Mutating a minibinder against a putative phage protein

The target is a putative phage protein from Actinomycetes.

Target sequence: MRQSLYNVARAKATLAIALRTNGTVNGTTVDLHENKDASRSAMLVVQTGTITDGSHAIILQESDDNSAWGTVAAADLQGSAPTVVAADDDTLFELGYKGSKRYLRASVTTSGATTGGTFGAVIVRAFPRRAPIAHS

Starting binder sequence: SAKKILKRLMKAIKKILRRFFKEAGMSEEEMDKKLKEQFKEIKDENMDEIEEVFEADEALKKKKKKKQ

Modelled complex:
């Protein structure tokens, strides 16, 4: 086995399941190079509950140092950053990341909310192909 | 509800993780064990907030349905 199975892929919360109202919330940082230095595949997964109102723009942010953050450009995404609105009750969104920065987080900016909406987001990270690098 | 949100989120994550584990050559028994561990971690990360979110989500549903 012996490479750690824990290091093959892991999911970590970036936006805790919560009611979101107007403002910007930056999610918990996910370190894509934790334990081992290697390129990572990553995916943002968003699950909504009840969205009463508001426009909840969810983006991925990336960083080299966990301090200076930039928005992930469309060229480094697989899919489109979702904007969650009242029509999106109980809806799942997925957004792939193919950039090369070490740190990733979701960020949500909500506007036009009187009541708001509930949702949470997880980043799933995986190491590069174990087999292609260490194979025969 | 918050339970429903968590449940659907975990289902999606299970699908994604199983694909990576299979590609890494993990047996079904190893995958099931690892998925259990991951699910427990994510549940624990959200447990303190779930009750607050549950109450908020119920209030939002009441608000959406009051006109009916």
């Amino acid at each position: 086995m012996r490479q750690s199975l824990y290091n093959v892929a892991r999911a970590k919360a970036t936006l805790a399941i919560a009611l979101r109202t107007n403002g910007t919330v930056n999610g918990t940082t996910v370190d894509l190079h934790e334990n081992k230095d290697a390129s990572r595949s990553a995916m943002l997964v968003v699950q909504t509950g009840t969205i009463t109102d508001g426009s909840h723009a969810i983006i991925l942010q990336e960083s080299d140092d966990n301090s200076a953050w930039g928005t992930v450009a469309a060229a480094d995404l697989q899919g489109s950053a979702p904007t969650v609105v009242a029509a999106d009750d109980d809806t799942l969104f997925e957004l792939g990341y193919k950039g090369s920065k070490r740190y990733l987080r979701a960020s949500v900016t909500t506007s036009g909310a009187t009541t708001g909406g509930t949702f949470g987001a997880v980043i799933v990270r995986a190491f590069p192909r174990r087999a292609p690098i260490a194979h025969s | 509800s918050a339970k429903k949100i968590l449940k659907r989120l975990m289902k999606a994550i299970k699908k994604i993780l199983r694909r990576f584990f299979k590609e890494a050559g993990m047996s079904e028994e190893e995958m099931d064990k690892k998925l259990k561990e991951q699910f427990k971690e994510i549940k624990d990360e959200n447990m303190d907030e779930i009750e607050e979110v549950f109450e908020a989500d119920e209030a939002l549903k009441k608000k959406k349905k009051k006109k009916q």

All structures and binding effects here are computed predictions, not experimental findings.

The first step makes two mutations in the binder, I5T and E52K. The variant is a keeper, predicted to bind better than the starting design. In helix 1, the smaller, more polar T5 stays against target I17, Q47 and G49 but gives up target T118. Position 52, in helix 2, has no lasting contact before or after. Binder L9 and N46 now also meet target I17, and binder I16 reaches target V45. A snugger fit may explain the gain, though neither mutation can be credited alone.

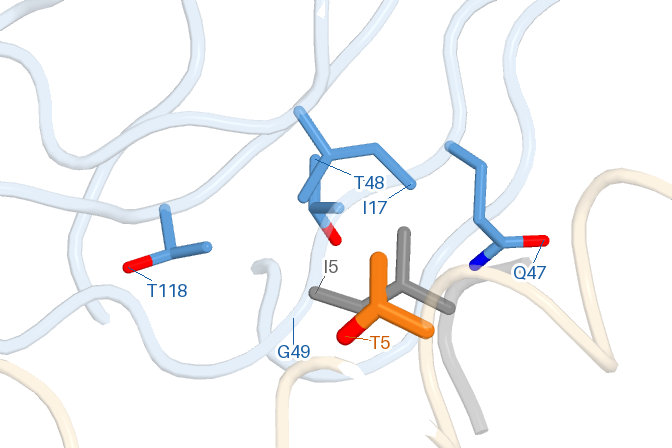
I5T beside target I17, Q47, G49 and T118, with the old side chain gray, the new one orange and target residues blue. Here and below, any dashes link polar atoms that lie close in one sampled model; only those that persist from model to model count as bonds in the text.

Next comes E23M in helix 1. The modelled complex is about as tight as that of the best design so far. E23 forms a salt bridge with target R129 in the starting design, but by now it has no stable contact, and methionine finds none either. With little apparently at stake here, E23 stays.

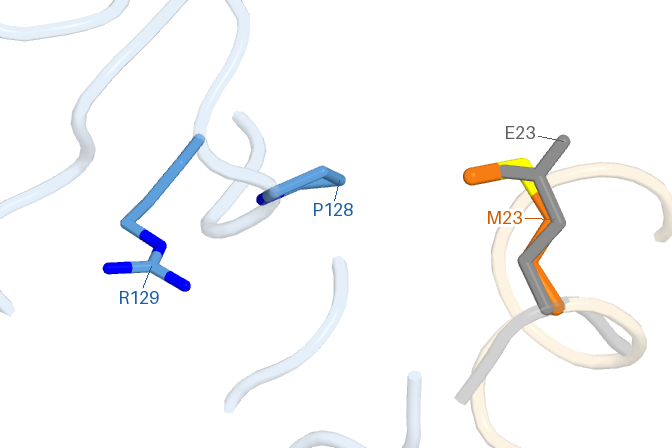
E23M with target P128 and R129.

The third step pairs K34A with E49S, both in helix 2. These mutations are expected to leave the binder better able to bind, and both are carried forward. Neither lysine nor alanine at position 34 holds on to the target. E49 rests against target A16, whereas S49 makes a hydrogen bond to the backbone of target I17. A short hydroxyl side chain suits an exposed loop backbone, so this bond is a plausible cause, although it is not tested separately.

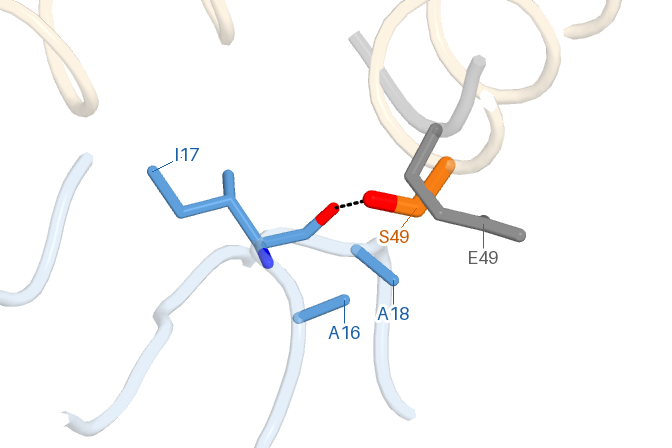
E49S beside target A16, I17 and A18.

The same position then changes again, with S49V. Predicted engagement of the target wanes, so serine is retained. Valine touches target A16 but has no hydroxyl to bond with the backbone of target I17, and binder V53 loses target A18. New contacts from binder F20, Q38 and I42 do not compensate, which suggests that the hold on this target loop matters.

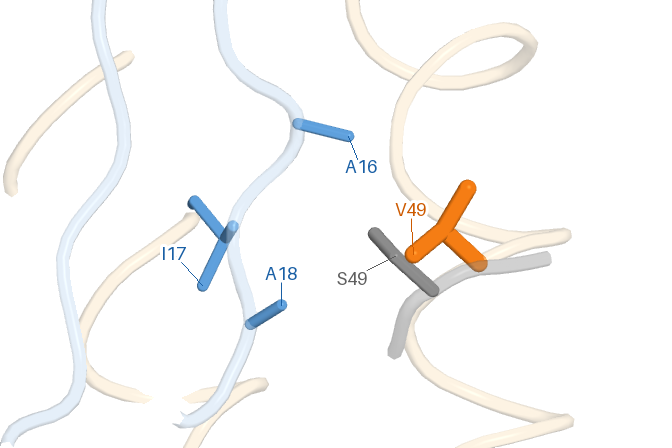
S49V beside target A16, I17 and A18.

The following step tries I13Y in helix 1. This variant is dropped, as it is predicted to bind far worse. I13 sits against V45 and V122 on the target's strands, while the tyrosine variant cannot be placed reliably on the target. There are no new contacts to interpret, but a large ring with a polar tip probably does not fit this hydrophobic spot.

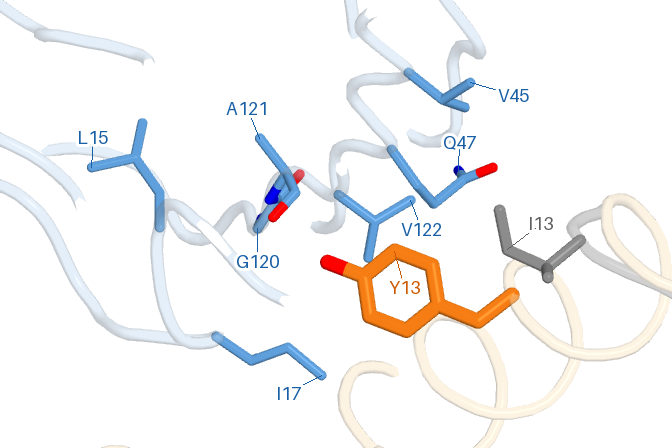
I13Y among target residues including I17, V45, Q47 and V122.

Further along helix 1, I16K and F20Y are made together. The complex is computed to hold about as tightly as before, and neither mutation is adopted. K16 keeps target M43 but trades the hydrophobic contacts with target V45 and V124 for a salt bridge to target E94. Y20 preserves the ring's contacts with target A9 and A126 and adds a hydrogen bond to target S41. Meanwhile, the salt bridge to target D90 passes from binder R8 to K4. The polar gains may simply offset the lost packing.

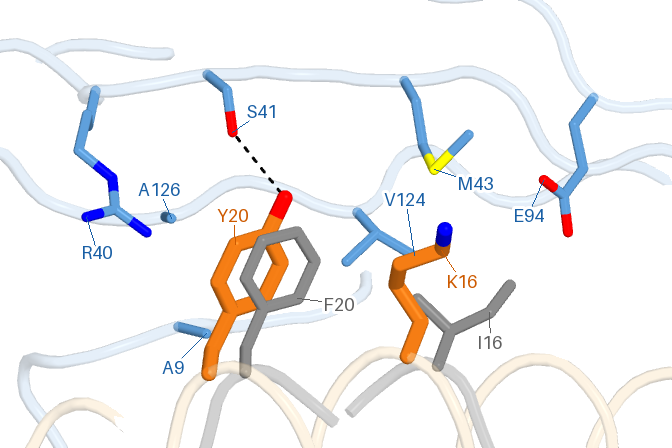
I16K and F20Y with target A9, S41, M43, E94, V124 and A126.

The seventh step is A2V, near the start of helix 1. It is expected to leave the binder less able to bind, so A2 remains. Alanine only grazes target I17, and valine makes fuller contact with it. Binder Q38 also gains a hydrogen bond to the backbone of target A9, and binder I42 meets target A11. These contacts do not explain the loss, but they show that added contact need not improve a design.

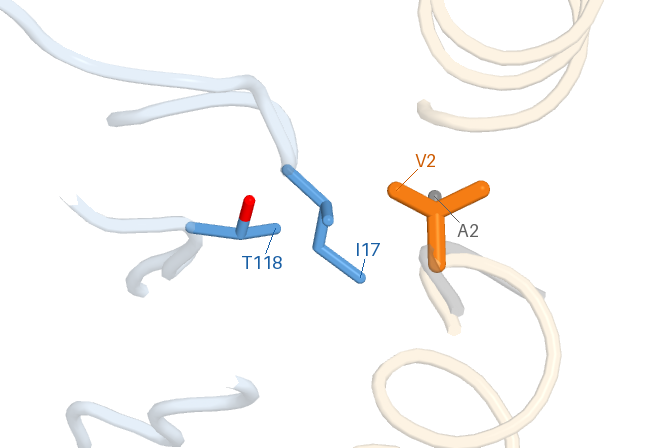
A2V near target I17 and T118.

Helix 2 next receives K33E, Q38E and I50V. Modelled engagement weakens, and the set is not kept. E33 brushes target Q3, where K33 had no regular partner. E38 retains glutamine's contact with target R10 and its hydrogen bond to the backbone of target A11, and adds a salt bridge to R10. Binder I42 also gains target A11. The shorter V50, however, no longer reaches target I17. That loss could outweigh the salt bridge, but the three effects cannot be separated.

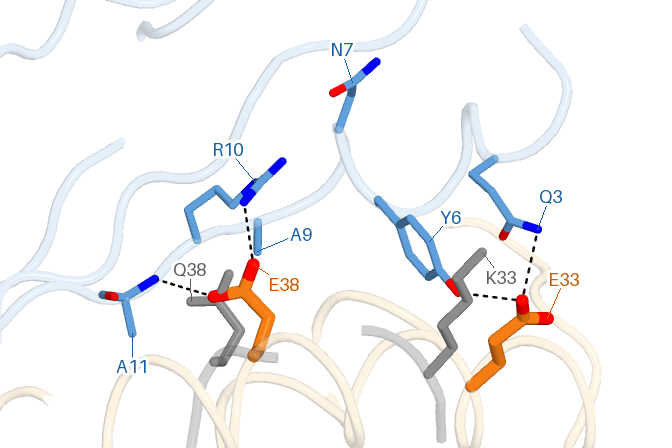
Q38E and K33E with target Q3, Y6, R10 and A11.

The next mutation is F39L, also in helix 2. The variant is predicted to bind better and becomes the best design so far. Neither side chain makes lasting contact with the target, so the effect seems indirect. Binder L17 now meets target A11, binder F20 meets target V124, and binder Q38 bonds to the backbone of target A9. The smaller leucine may let the two helices settle more comfortably on the target's strands.

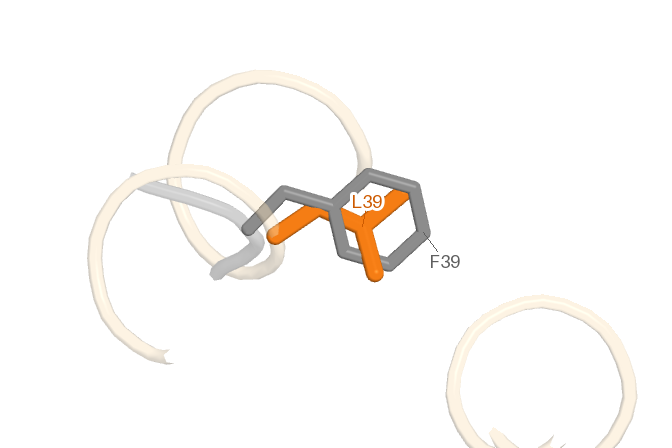
F39L in the binder, with no target residue near enough to draw.

The tenth step combines I16E and F21L in helix 1. The predicted complex is less tight than that of the best design so far, and both are discarded. E16 still touches target M43 and V124, but it loses target V45 and brings a negative charge close to target E94. L21 keeps target V8 but not A9, which phenylalanine also covered. Binder R8 loses its salt bridge to target D90, while binder L17 gains target R10. Charge repulsion and thinner hydrophobic cover could both contribute.

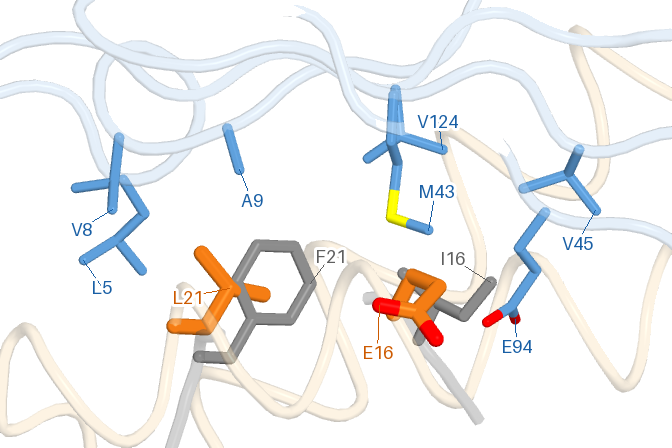
I16E and F21L with target V8, A9, M43, V45, E94 and V124.

Then come L6N in helix 1 and E37F and N46T in helix 2. Together they are expected to leave the binder far less able to bind, and none is kept. N6 still touches target I17, but offers a polar amide where leucine matched that hydrophobic side chain. Position 37 has no persistent contact either way. N46 lies against target I17 and bonds to its backbone, whereas T46 only skims target A13, I17 and V122. Binder I50 loses target I17 too, so a loosened grip around that residue is the likely cause.

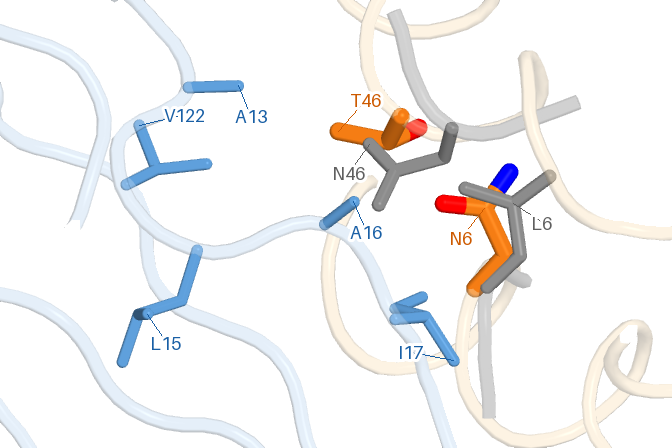
N46T and L6N with target A13, L15, A16, I17 and V122.

The twelfth step introduces N46M and S49W in helix 2. Computed engagement falls sharply, and the best design so far stands. Both original side chains make hydrogen bonds to the backbone of target I17, and neither replacement does. The binder adopts a different position, with M46 on target V122 and W49 spread over target V45 to Q47 and G120 to V122. The new hydrophobic contact appears to be a poor substitute for the polar bonds to the loop.

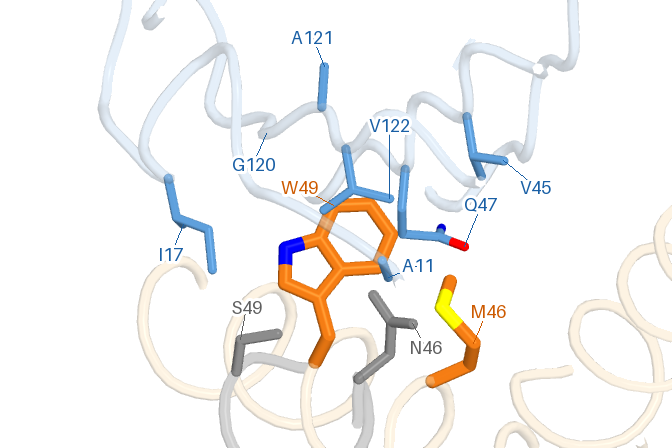
S49W and N46M with target I17, V45, Q47 and V122, the old binder overlaid on the new pose.

In the loop between the binder's helices, the next step makes M26L. The prediction is no gain and no loss, so methionine stays. M26 lies against target L5 and V8, while leucine manages only a light touch on V8. These contacts therefore seem to contribute little.

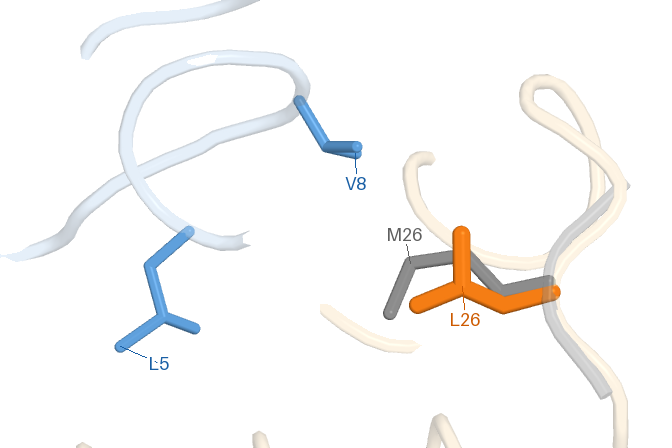
M26L near target L5 and V8.

Q38E and I50V now return, this time with D57E, also in helix 2. The complex is predicted to be tighter than that of the best design so far, and all three are carried forward. E38 gives up glutamine's hydrogen bond to the backbone of target A9, keeps the one to target A11, and pairs its charge with target R10. V50 now maintains contact with target I17. Position 57 has no steady partner before or after, and binder R8 loses its salt bridge to target D90. Unlike the eighth step, this variant carries F39L and D57E and lacks K33E. Perhaps the salt bridge to target R10 pays off when position 50 stays in contact, but no variant isolates it.

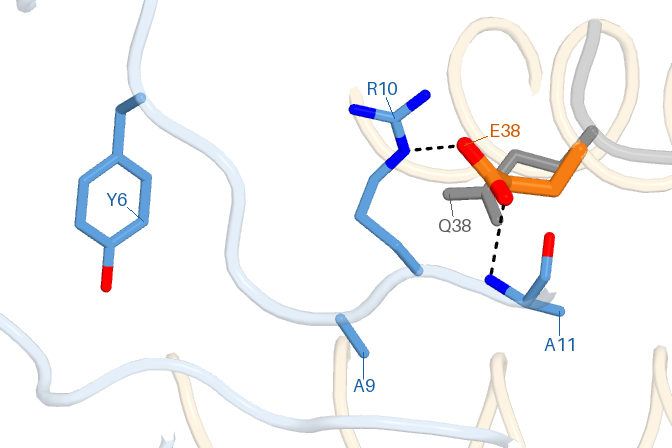
Q38E with target Y6, A9, R10 and A11.

Another step changes helix 1 with I13Q, I16W and F20L. The binder is expected to be far less able to bind, and the mutations are set aside. The original residues together cover target A9, M43, V45, V122, V124 and A126, and the variant has no dependable bound arrangement. A polar group at 13, extra bulk at 16 and the missing ring at 20 could each spoil the fit to this hydrophobic surface.

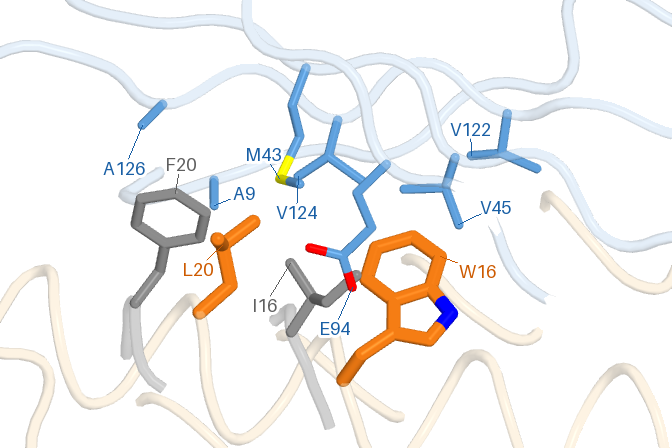
I16W and F20L with target A9, M43, V45, V124 and A126, the variant overlaid on the earlier design's pose.

Position 2 in helix 1 is then revisited with A2D. Predicted engagement declines, and alanine is kept. Aspartate makes fuller contact with target I17 than alanine does, but binder S49 loses its hydrogen bond to that residue's backbone, and binder V53 loses target A18. Since both hydrophobic valine and charged aspartate fare worse, size may matter more than charge here.

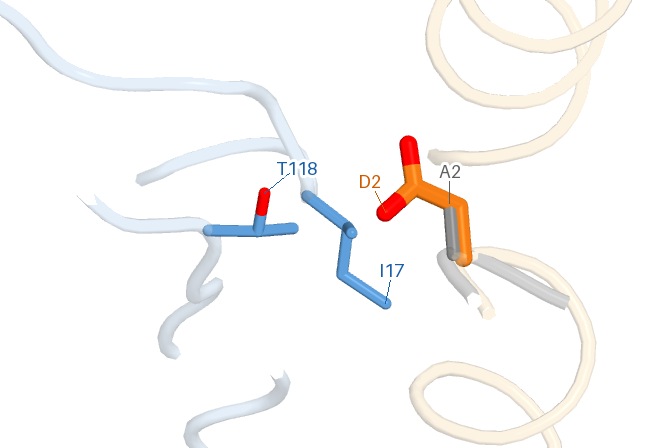
A2D near target I17 and T118.

The best design overall comes from the fourteenth step and carries I5T, K34A, Q38E, F39L, E49S, I50V, E52K and D57E. It is predicted to bind far better than the starting design, and its interface is modelled with confidence.

Final binder sequence: SAKKTLKRLMKAIKKILRRFFKEAGMSEEEMDKALKEELKEIKDENMDSVEKVFEAEEALKKKKKKKQ

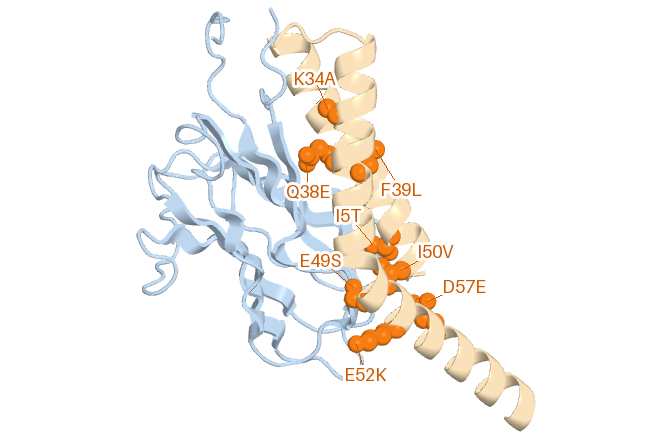
The final complex, with the target pale blue, the binder pale orange and the side chains that differ from the start as orange spheres.

Against this target, the predictions favor a binder that lays a well-fitted hydrophobic face across the strands. In helix 1, that means isoleucine at 13 and 16 over target M43, V45, V122 and V124, supported by binder L9, and aromatic rings at 20 and 21 over target V8, A9 and A126. Lysine at 16 with tyrosine at 20 is tolerated but brings no gain.

They also favor a close hold on the target loop around I17. Small polar side chains, binder N46 and S49, bond to its backbone, while binder T5, L6, L9 and V50 surround the residue. Glutamate at binder position 38 complements target R10, though its value seems to depend on the rest of the design, and leucine is preferred to phenylalanine at 39 even without touching the target.

The predictions argue against enlarging binder position 2, or placing tyrosine at 13 or valine at 49. With less certainty, because the mutations come in groups, they also disfavor a polar residue at 6 or 13, a bulky ring at 16 or a negative charge there beside target E94, removing the rings at 20 and 21, and replacing N46 with a side chain that gives up its backbone hydrogen bond.